How does a binder grip a helical surface where negatively charged glutamates lie among small hydrophobic patches? Burying a patch sheds water favorably, but burying a carboxylate is costly unless it finds a partner. The target here is an HMA domain-containing protein from Actinomycetota, and the binder is a nanobody.

Target: MSTSFVVEEAGCESCAALVRESLEPLGTVESVEIDEAADVSRVVLSGAVTEAEVGAALAEASEGVGHAYRVRPGSWSD

Starting nanobody: QVQLQESGGGLVQAGGSLRLSCAASGTTSNIRRTGWYRQAPGKEREFVAAILFRGTTLYADSVKGRFTISRDNAKNTVYLQMNSLKPEDTAVYYCAVSVFIPLSRSFDKYWGQGTQVTVSS

The two are predicted to dock like this:
Amino acid sequence: MSTSFVVEEAGCESCAALVRESLEPLGTVESVEIDEAADVSRVVLSGAVTEAEVGAALAEASEGVGHAYRVRPGSWSD
Amino acid sequence: QVQLQESGGGLVQAGGSLRLSCAASGTTSNIRRTGWYRQAPGKEREFVAAILFRGTTLYADSVKGRFTISRDNAKNTVYLQMNSLKPEDTAVYYCAVSVFIPLSRSFDKYWGQGTQVTVSS
């Protein structure tokens, strides 16, 4: 089962790497596509995962980086 | 569970150096991040530096270029090398780890007891 969503404030390569690493414990990260102009990353994740779990992982990843990574409201699709 | 032991704090003159150590023991395989934080009297605890599971390092702007975080996997120890120390670096320094908890699918944080760093002018 694949889940897709958009992560705000994650439009750089280092941001995408942090997002990917933070989500790895929750499931298989199939792709992270950077949209630099929109300052987002578009993520596809497989495995049984909830938006709340992803939100918590992103909050953890945001510590110390000057960004507030979060799932864009309305972008969750499973 | 994870237990953390900080060491290496002390008194140093401005411009000097110290190396802090954070030795981890217990169930260390689920550690996703090891970080250093500091708290000066009357101030809130602030982020200093972290090293992530895959080795990425992060630094607060106030310490970039002066502090270096590193890891020795053989000793389960994370280090903070602090160079060019300033009086404003005076604080209690805490080591903390972020651990993924598989049963709850959540992250938890474990803290050391802290080590005092005092930088005299």

Every structure and outcome below is a computed prediction, untested by experiment. Numbering is sequential along each chain and follows no antibody scheme. Substituted residues always belong to the nanobody, and the residues they contact to the target. Each round is compared with the parent sequence, the best design so far.

## Round 1: positions 32 and 53

Does Arg32 to Ala with Phe53 to Ser outperform the parent sequence? No, it is predicted to underperform. Arg32, in CDR1, pairs with the target's Glu24, hydrogen-bonds to the Glu21 backbone and rests on Pro25. Alanine does none of this. Ser53, in CDR2, keeps its backbone bond to Glu21, so the missing arginine is the likelier cause.

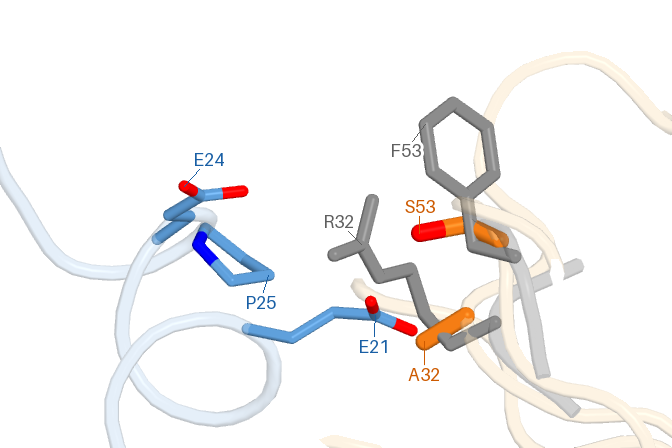
Arg32 to Ala and Phe53 to Ser, with old side chains gray, new ones orange, and target Glu21, Glu24 and Pro25 blue. Dashes in these pictures mark polar contacts in a single prediction; the discussion ignores those that don't recur across predictions.

## Round 2: positions 33 and 53

Would Arg33 to Lys with Phe53 to Lys hurt binding? No real effect is predicted, and the parent sequence stays. In CDR1, lysine trades the arginine's salt bridge and backbone bond at target Glu63 for equivalents at Glu60. Position 53 still holds Glu21 through its backbone, which may explain its tolerance.

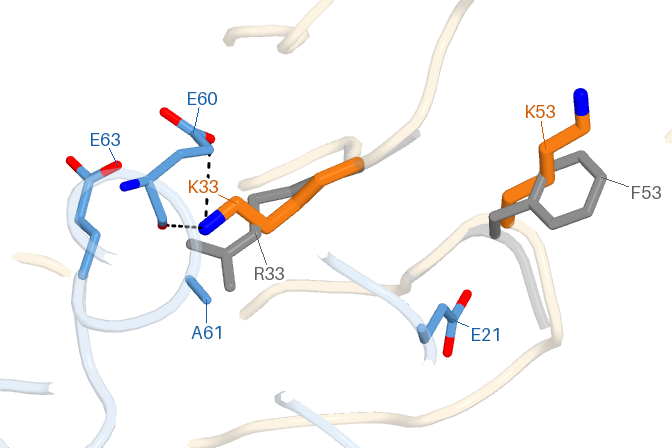
Arg33 to Lys and Phe53 to Lys near target Glu21, Glu60 and Glu63.

## Round 3: positions 54 and 105

Does Arg54 to Ser with Arg105 to Ser loosen the hold? Yes, the predicted hold is reduced. Ser54, in CDR2, hydrogen-bonds to target Glu21 but loses the Glu24 salt bridge. In CDR3, Arg105 pairs with Glu53 and bonds to the Leu26 and Ala48 backbones, whereas serine merely touches Glu53. Either lost charge could matter.

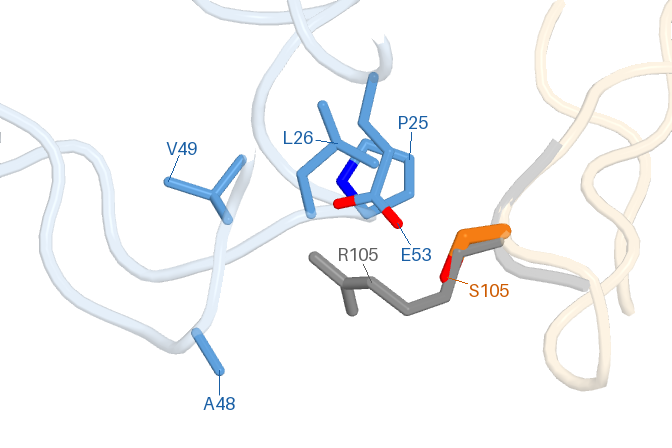
Arg105 to Ser near target Leu26, Ala48 and Glu53.

## Round 4: positions 52 and 105

What is the effect of Leu52 to His with Arg105 to Ser? Negative, and strongly so in the prediction. No reliable bound arrangement emerges. Ser105 does less harm in its previous pairing, so polar histidine may be a poor replacement for the CDR2 leucine lying against target Glu21.

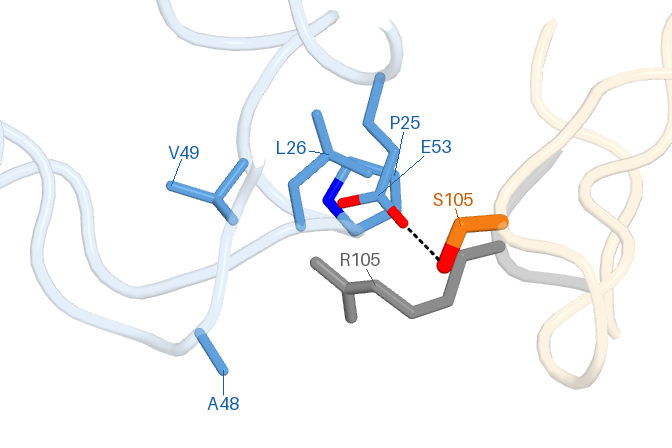
Arg105 to Ser beside target Pro25, Leu26, Ala48 and Glu53.

## Round 5: positions 100 and 109

Is binding stronger or weaker with Phe100 to Met and Lys109 to Thr? Much weaker, by prediction, and the binder's placement is uncertain. In the parent's CDR3, Phe100 covers target Pro25 and Leu26, while Lys109 pairs with Glu63. A flat ring and a positive charge disappear together, so their costs cannot be separated.

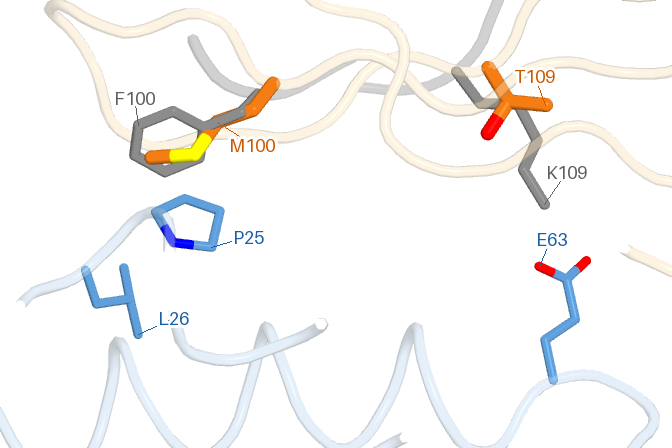
Phe100 to Met and Lys109 to Thr near target Pro25, Leu26 and Glu63.

## Round 6: positions 100 and 107

Is it correct that Phe100 to Tyr with Phe107 to Asp beats the parent sequence? No, it is predicted to fall far short, with no dependable complex. Phe107, in CDR3, lies against target Pro25, Ala57 and Glu60. Aspartate would remove that cover and bring like charges together, though the added hydroxyl at position 100 may also interfere.

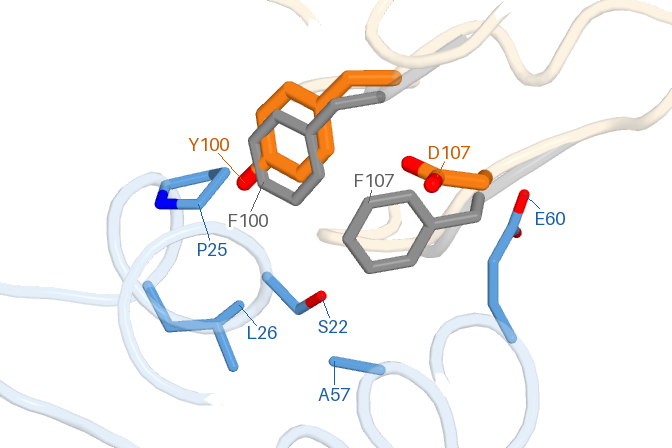
Phe100 to Tyr and Phe107 to Asp near target Pro25, Leu26, Ala57 and Glu60.

## Round 7: positions 52 and 100

Would Leu52 to Ile with Phe100 to Val hurt binding? Yes, it is predicted to hurt badly, leaving the binding geometry unresolved. Isoleucine retains leucine's size and hydrophobicity beside target Glu21. Valine is much smaller than phenylalanine and probably cannot span Pro25 and Leu26.

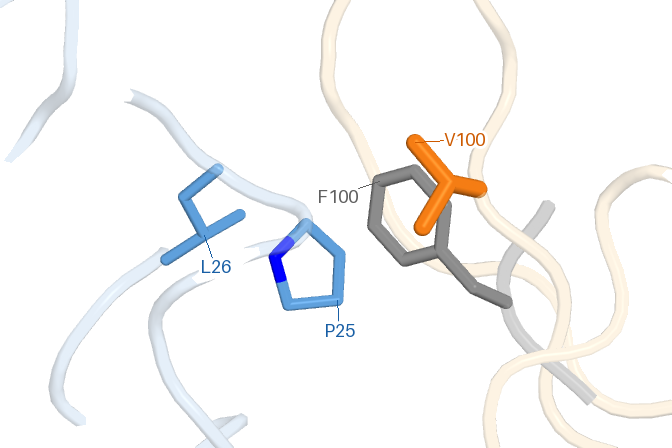
Phe100 to Val beside target Pro25 and Leu26.

## Round 8: positions 33 and 53

Does Arg33 to Lys with Phe53 to Arg reduce the hold? No, the predicted hold is about the same, so neither is kept. Lys33 again switches from target Glu63 to Glu60, and Arg53 keeps the backbone bond to Glu21. Its extra charge finds no steady partner.

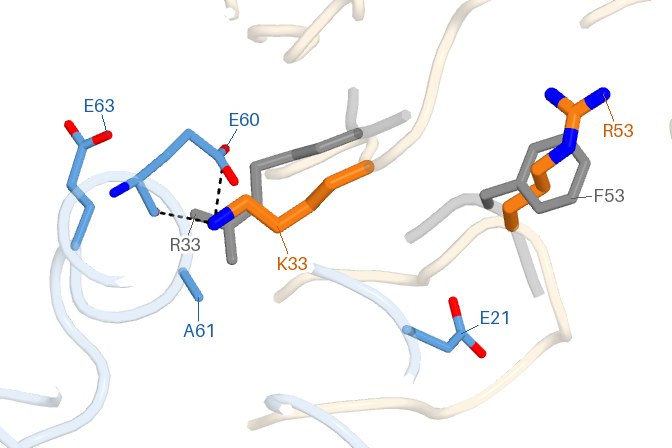
Arg33 to Lys and Phe53 to Arg beside target Glu21, Glu60 and Glu63.

## Round 9: positions 58 and 109

What is the effect of Leu58 to Phe with Lys109 to Arg? Positive, according to the prediction, and both join the parent sequence. In CDR2, leucine reaches only target Val65, while the broader ring also covers Ser14 and Leu18. Arg109 pairs with Glu60 as well as Glu63 and bonds to the Glu60 backbone. The binder's Arg33 also shifts from Glu63 to Glu60. Either substitution, or both, could supply the gain.

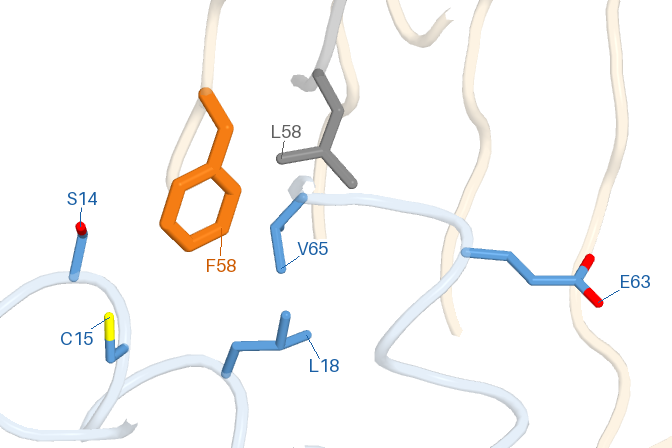
Leu58 to Phe near target Ser14, Leu18 and Val65.

## Round 10: positions 32 and 107

Do Arg32 to Tyr and Phe107 to Leu make binding stronger or weaker? Far weaker, as modelled, and the binder shifts position. Tyr32 stays on target Pro25 and bonds to Glu60, but the Glu24 salt bridge is gone. Leu107 touches Ala56 and Ala57, giving up the ring's contacts with Ser22 and Glu60. Both losses plausibly contribute.

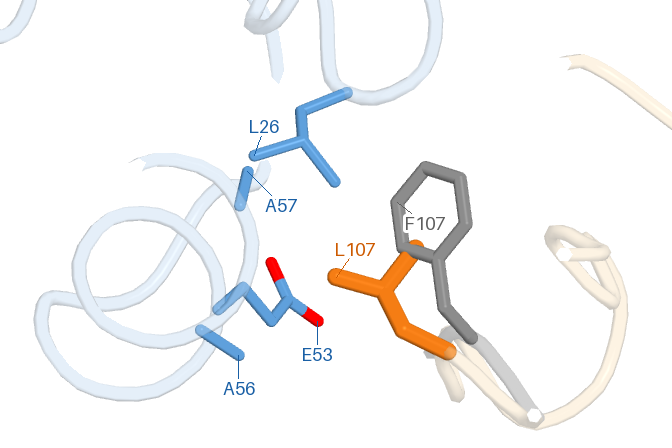
Phe107 to Leu near target Ala56 and Ala57, with the old binder laid onto the new pose.

## Round 11: positions 58 and 109

Does Phe58 to Asn with Arg109 to Glu outperform the parent sequence? No, it is predicted to underperform severely. Asparagine keeps only target Val65 from the ring's patch. Glu109 puts a negative charge beside Glu60 and Glu63, presumably turning attraction into repulsion.

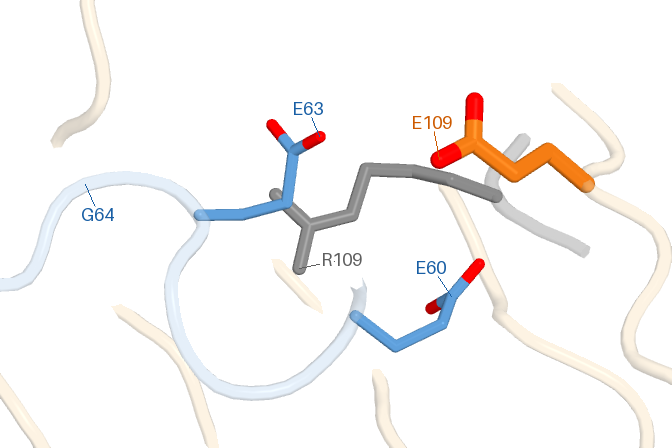
Arg109 to Glu near target Glu60 and Glu63.

## Round 12: positions 100 and 109

Would Phe100 to Ile with Arg109 to Gly hurt binding? Yes, a large loss is predicted, with no trustworthy placement. Glycine has no side chain to pair with target Glu60 and Glu63, and branched isoleucine may fit Pro25 and Leu26 less well than a ring.

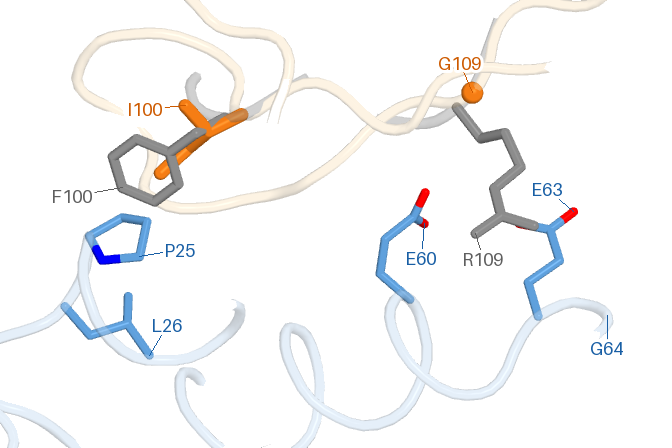
Phe100 to Ile and Arg109 to Gly near target Pro25, Leu26, Glu60 and Glu63.

## Round 13: positions 54 and 58

Does Arg54 to Asn with Phe58 to Gln loosen the hold? Yes, the computed hold is greatly reduced. Asn54 bonds to target Glu21 but loses Glu24. Gln58 touches Leu18 and gives up Ser14 and Val65, suggesting that a polar amide covers this largely hydrophobic patch poorly.

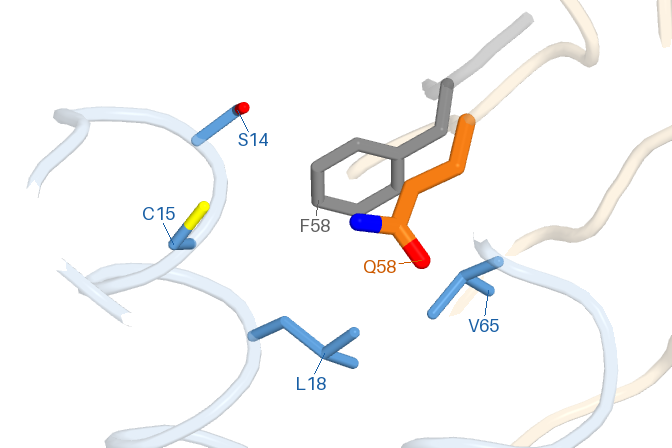
Phe58 to Gln near target Ser14, Leu18 and Val65.

## Round 14: positions 52 and 54

What does Leu52 to Ile with Arg54 to His do to binding? The predicted effect is neutral, and the parent sequence stands. Ile52 adds target Ala17 to its contacts with Leu18 and Glu21. His54 replaces the Glu24 salt bridge with a hydrogen bond, while the binder's Arg32 and Arg33 pair with Glu21. Keeping Glu24 engaged may be why histidine is tolerated.

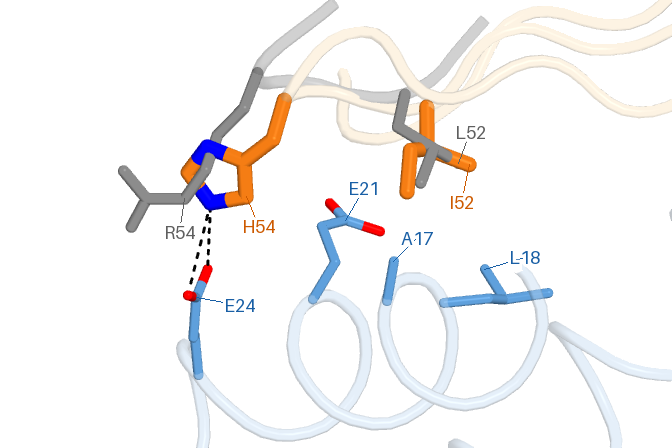
Leu52 to Ile and Arg54 to His near target Ala17, Leu18, Glu21 and Glu24.

## Round 15: positions 100 and 105

Stronger or weaker with Phe100 to Ile and Arg105 to Tyr? Predicted binding is much weaker, and no convincing complex forms. Tyrosine cannot reproduce arginine's salt bridge to target Glu53, and the ring over Pro25 and Leu26 is removed too.

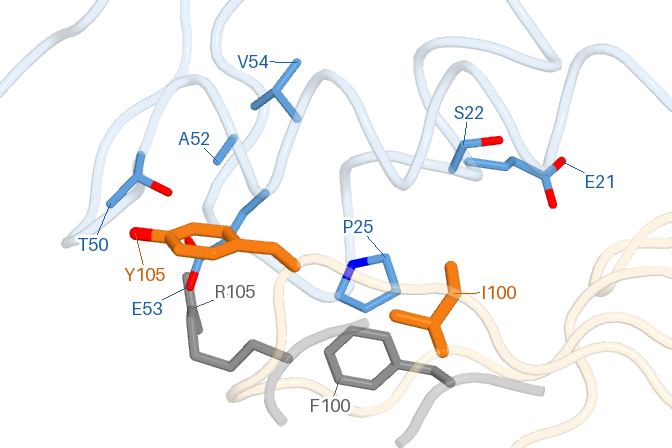
Phe100 to Ile and Arg105 to Tyr near target Pro25 and Glu53, with the variant laid onto the earlier design's pose.

## Round 16: positions 58 and 108

Is it correct that Phe58 to Gln with Asp108 to Tyr beats the parent sequence? No, it is expected to bind less well. Gln58 leaves target Ser14, Leu18 and Val65 for a hydrogen bond to the Ala61 backbone. Position 108, in CDR3, makes no lasting contact either way, which points to the lost ring.

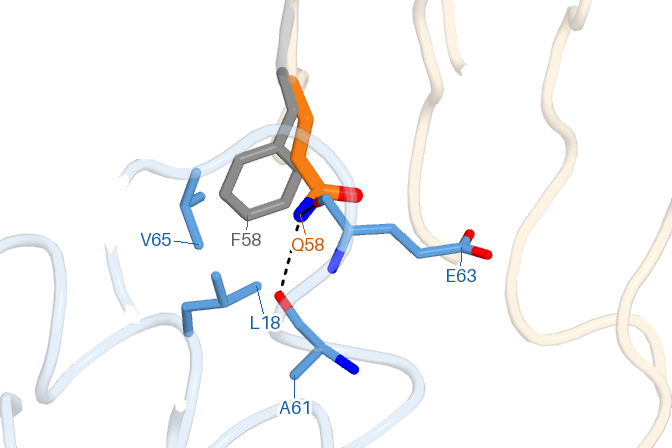
Phe58 to Gln near target Leu18, Ala61 and Val65, with the old binder laid onto the new pose.

## Round 17: positions 59 and 107

Would Tyr59 to His with Phe107 to Tyr hurt binding? No, it is predicted to help, and both are carried forward. Tyr107 keeps the ring against target Ser22, Ala57 and Glu60 and adds a hydrogen bond to the Ser22 backbone. That bond is the likelier benefit, since neither residue at CDR2 position 59 steadily touches the target.

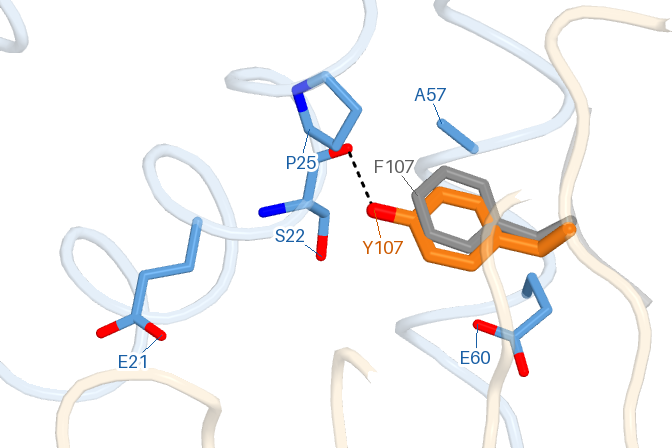
Phe107 to Tyr near target Ser22, Ala57 and Glu60.

## Round 18: positions 33 and 52

Does Arg33 to Ser with Leu52 to Ile reduce the hold? No, the predicted hold becomes firmer, and both are kept. Serine gives up the arginine's salt bridge to target Glu60 and its contacts with Leu18 and Ala61. Ile52 touches Ala17, Leu18 and Glu21, just as leucine does in this parent. The binder's Arg54 gains a salt bridge to Glu21, but the contacts do not clearly explain the improvement.

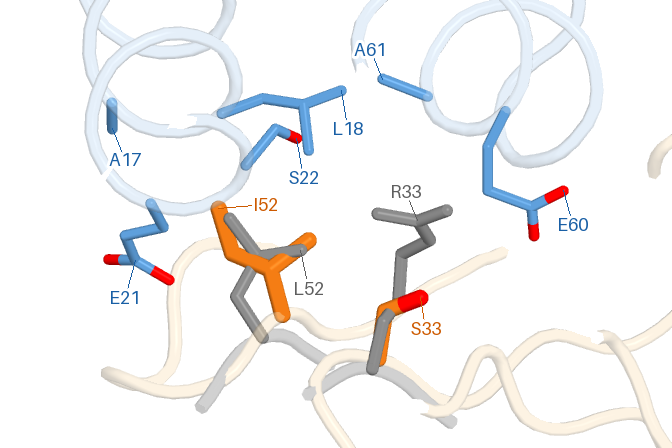
Arg33 to Ser and Leu52 to Ile near target Ala17, Leu18, Glu21 and Glu60.

## What this target wants

The best design carries Ser33, Ile52, Phe58, His59, Tyr107 and Arg109. It is predicted to bind far better than the start, with a confidently modelled interface.

Final nanobody: QVQLQESGGGLVQAGGSLRLSCAASGTTSNIRSTGWYRQAPGKEREFVAAIIFRGTTFHADSVKGRFTISRDNAKNTVYLQMNSLKPEDTAVYYCAVSVFIPLSRSYDRYWGQGTQVTVSS

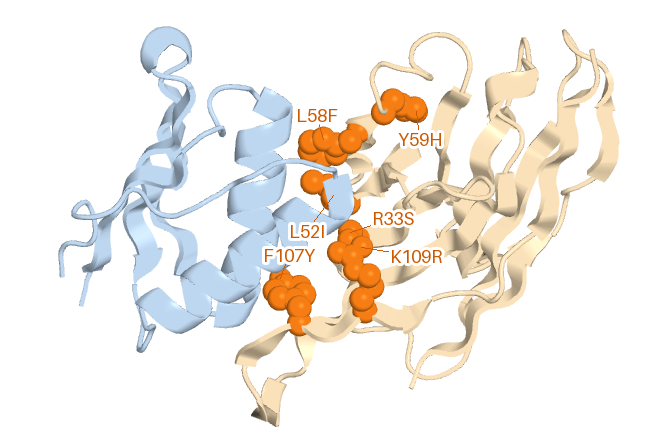
The final complex, with the target pale blue, the binder pale orange, and side chains that differ from the start as orange spheres.

The predictions favor aromatic rings on the target's hydrophobic patches: Phe58 over Leu18 and Val65, Phe100 over Pro25 and Leu26, and Tyr107 over Ala57 with a bond to the Ser22 backbone. Every variant lacking Phe100 fares far worse, although each carries a second substitution. Position 52 suits leucine or isoleucine.

They also favor well-placed positive charges: Arg32 at the target's Glu24, Arg105 at Glu53, and Arg109 at Glu60 and Glu63. Position 54 does best with arginine or histidine, both of which reach Glu24. More charge is not automatically better, since position 33 can do without it and position 53, which binds through its backbone, gains nothing evident from it.

The changes to avoid, on these predictions, are shrinking the rings, placing polar amides at position 58, stripping the charge from positions 32, 105 or 109, and putting acidic side chains near the target's Glu60 and Glu63.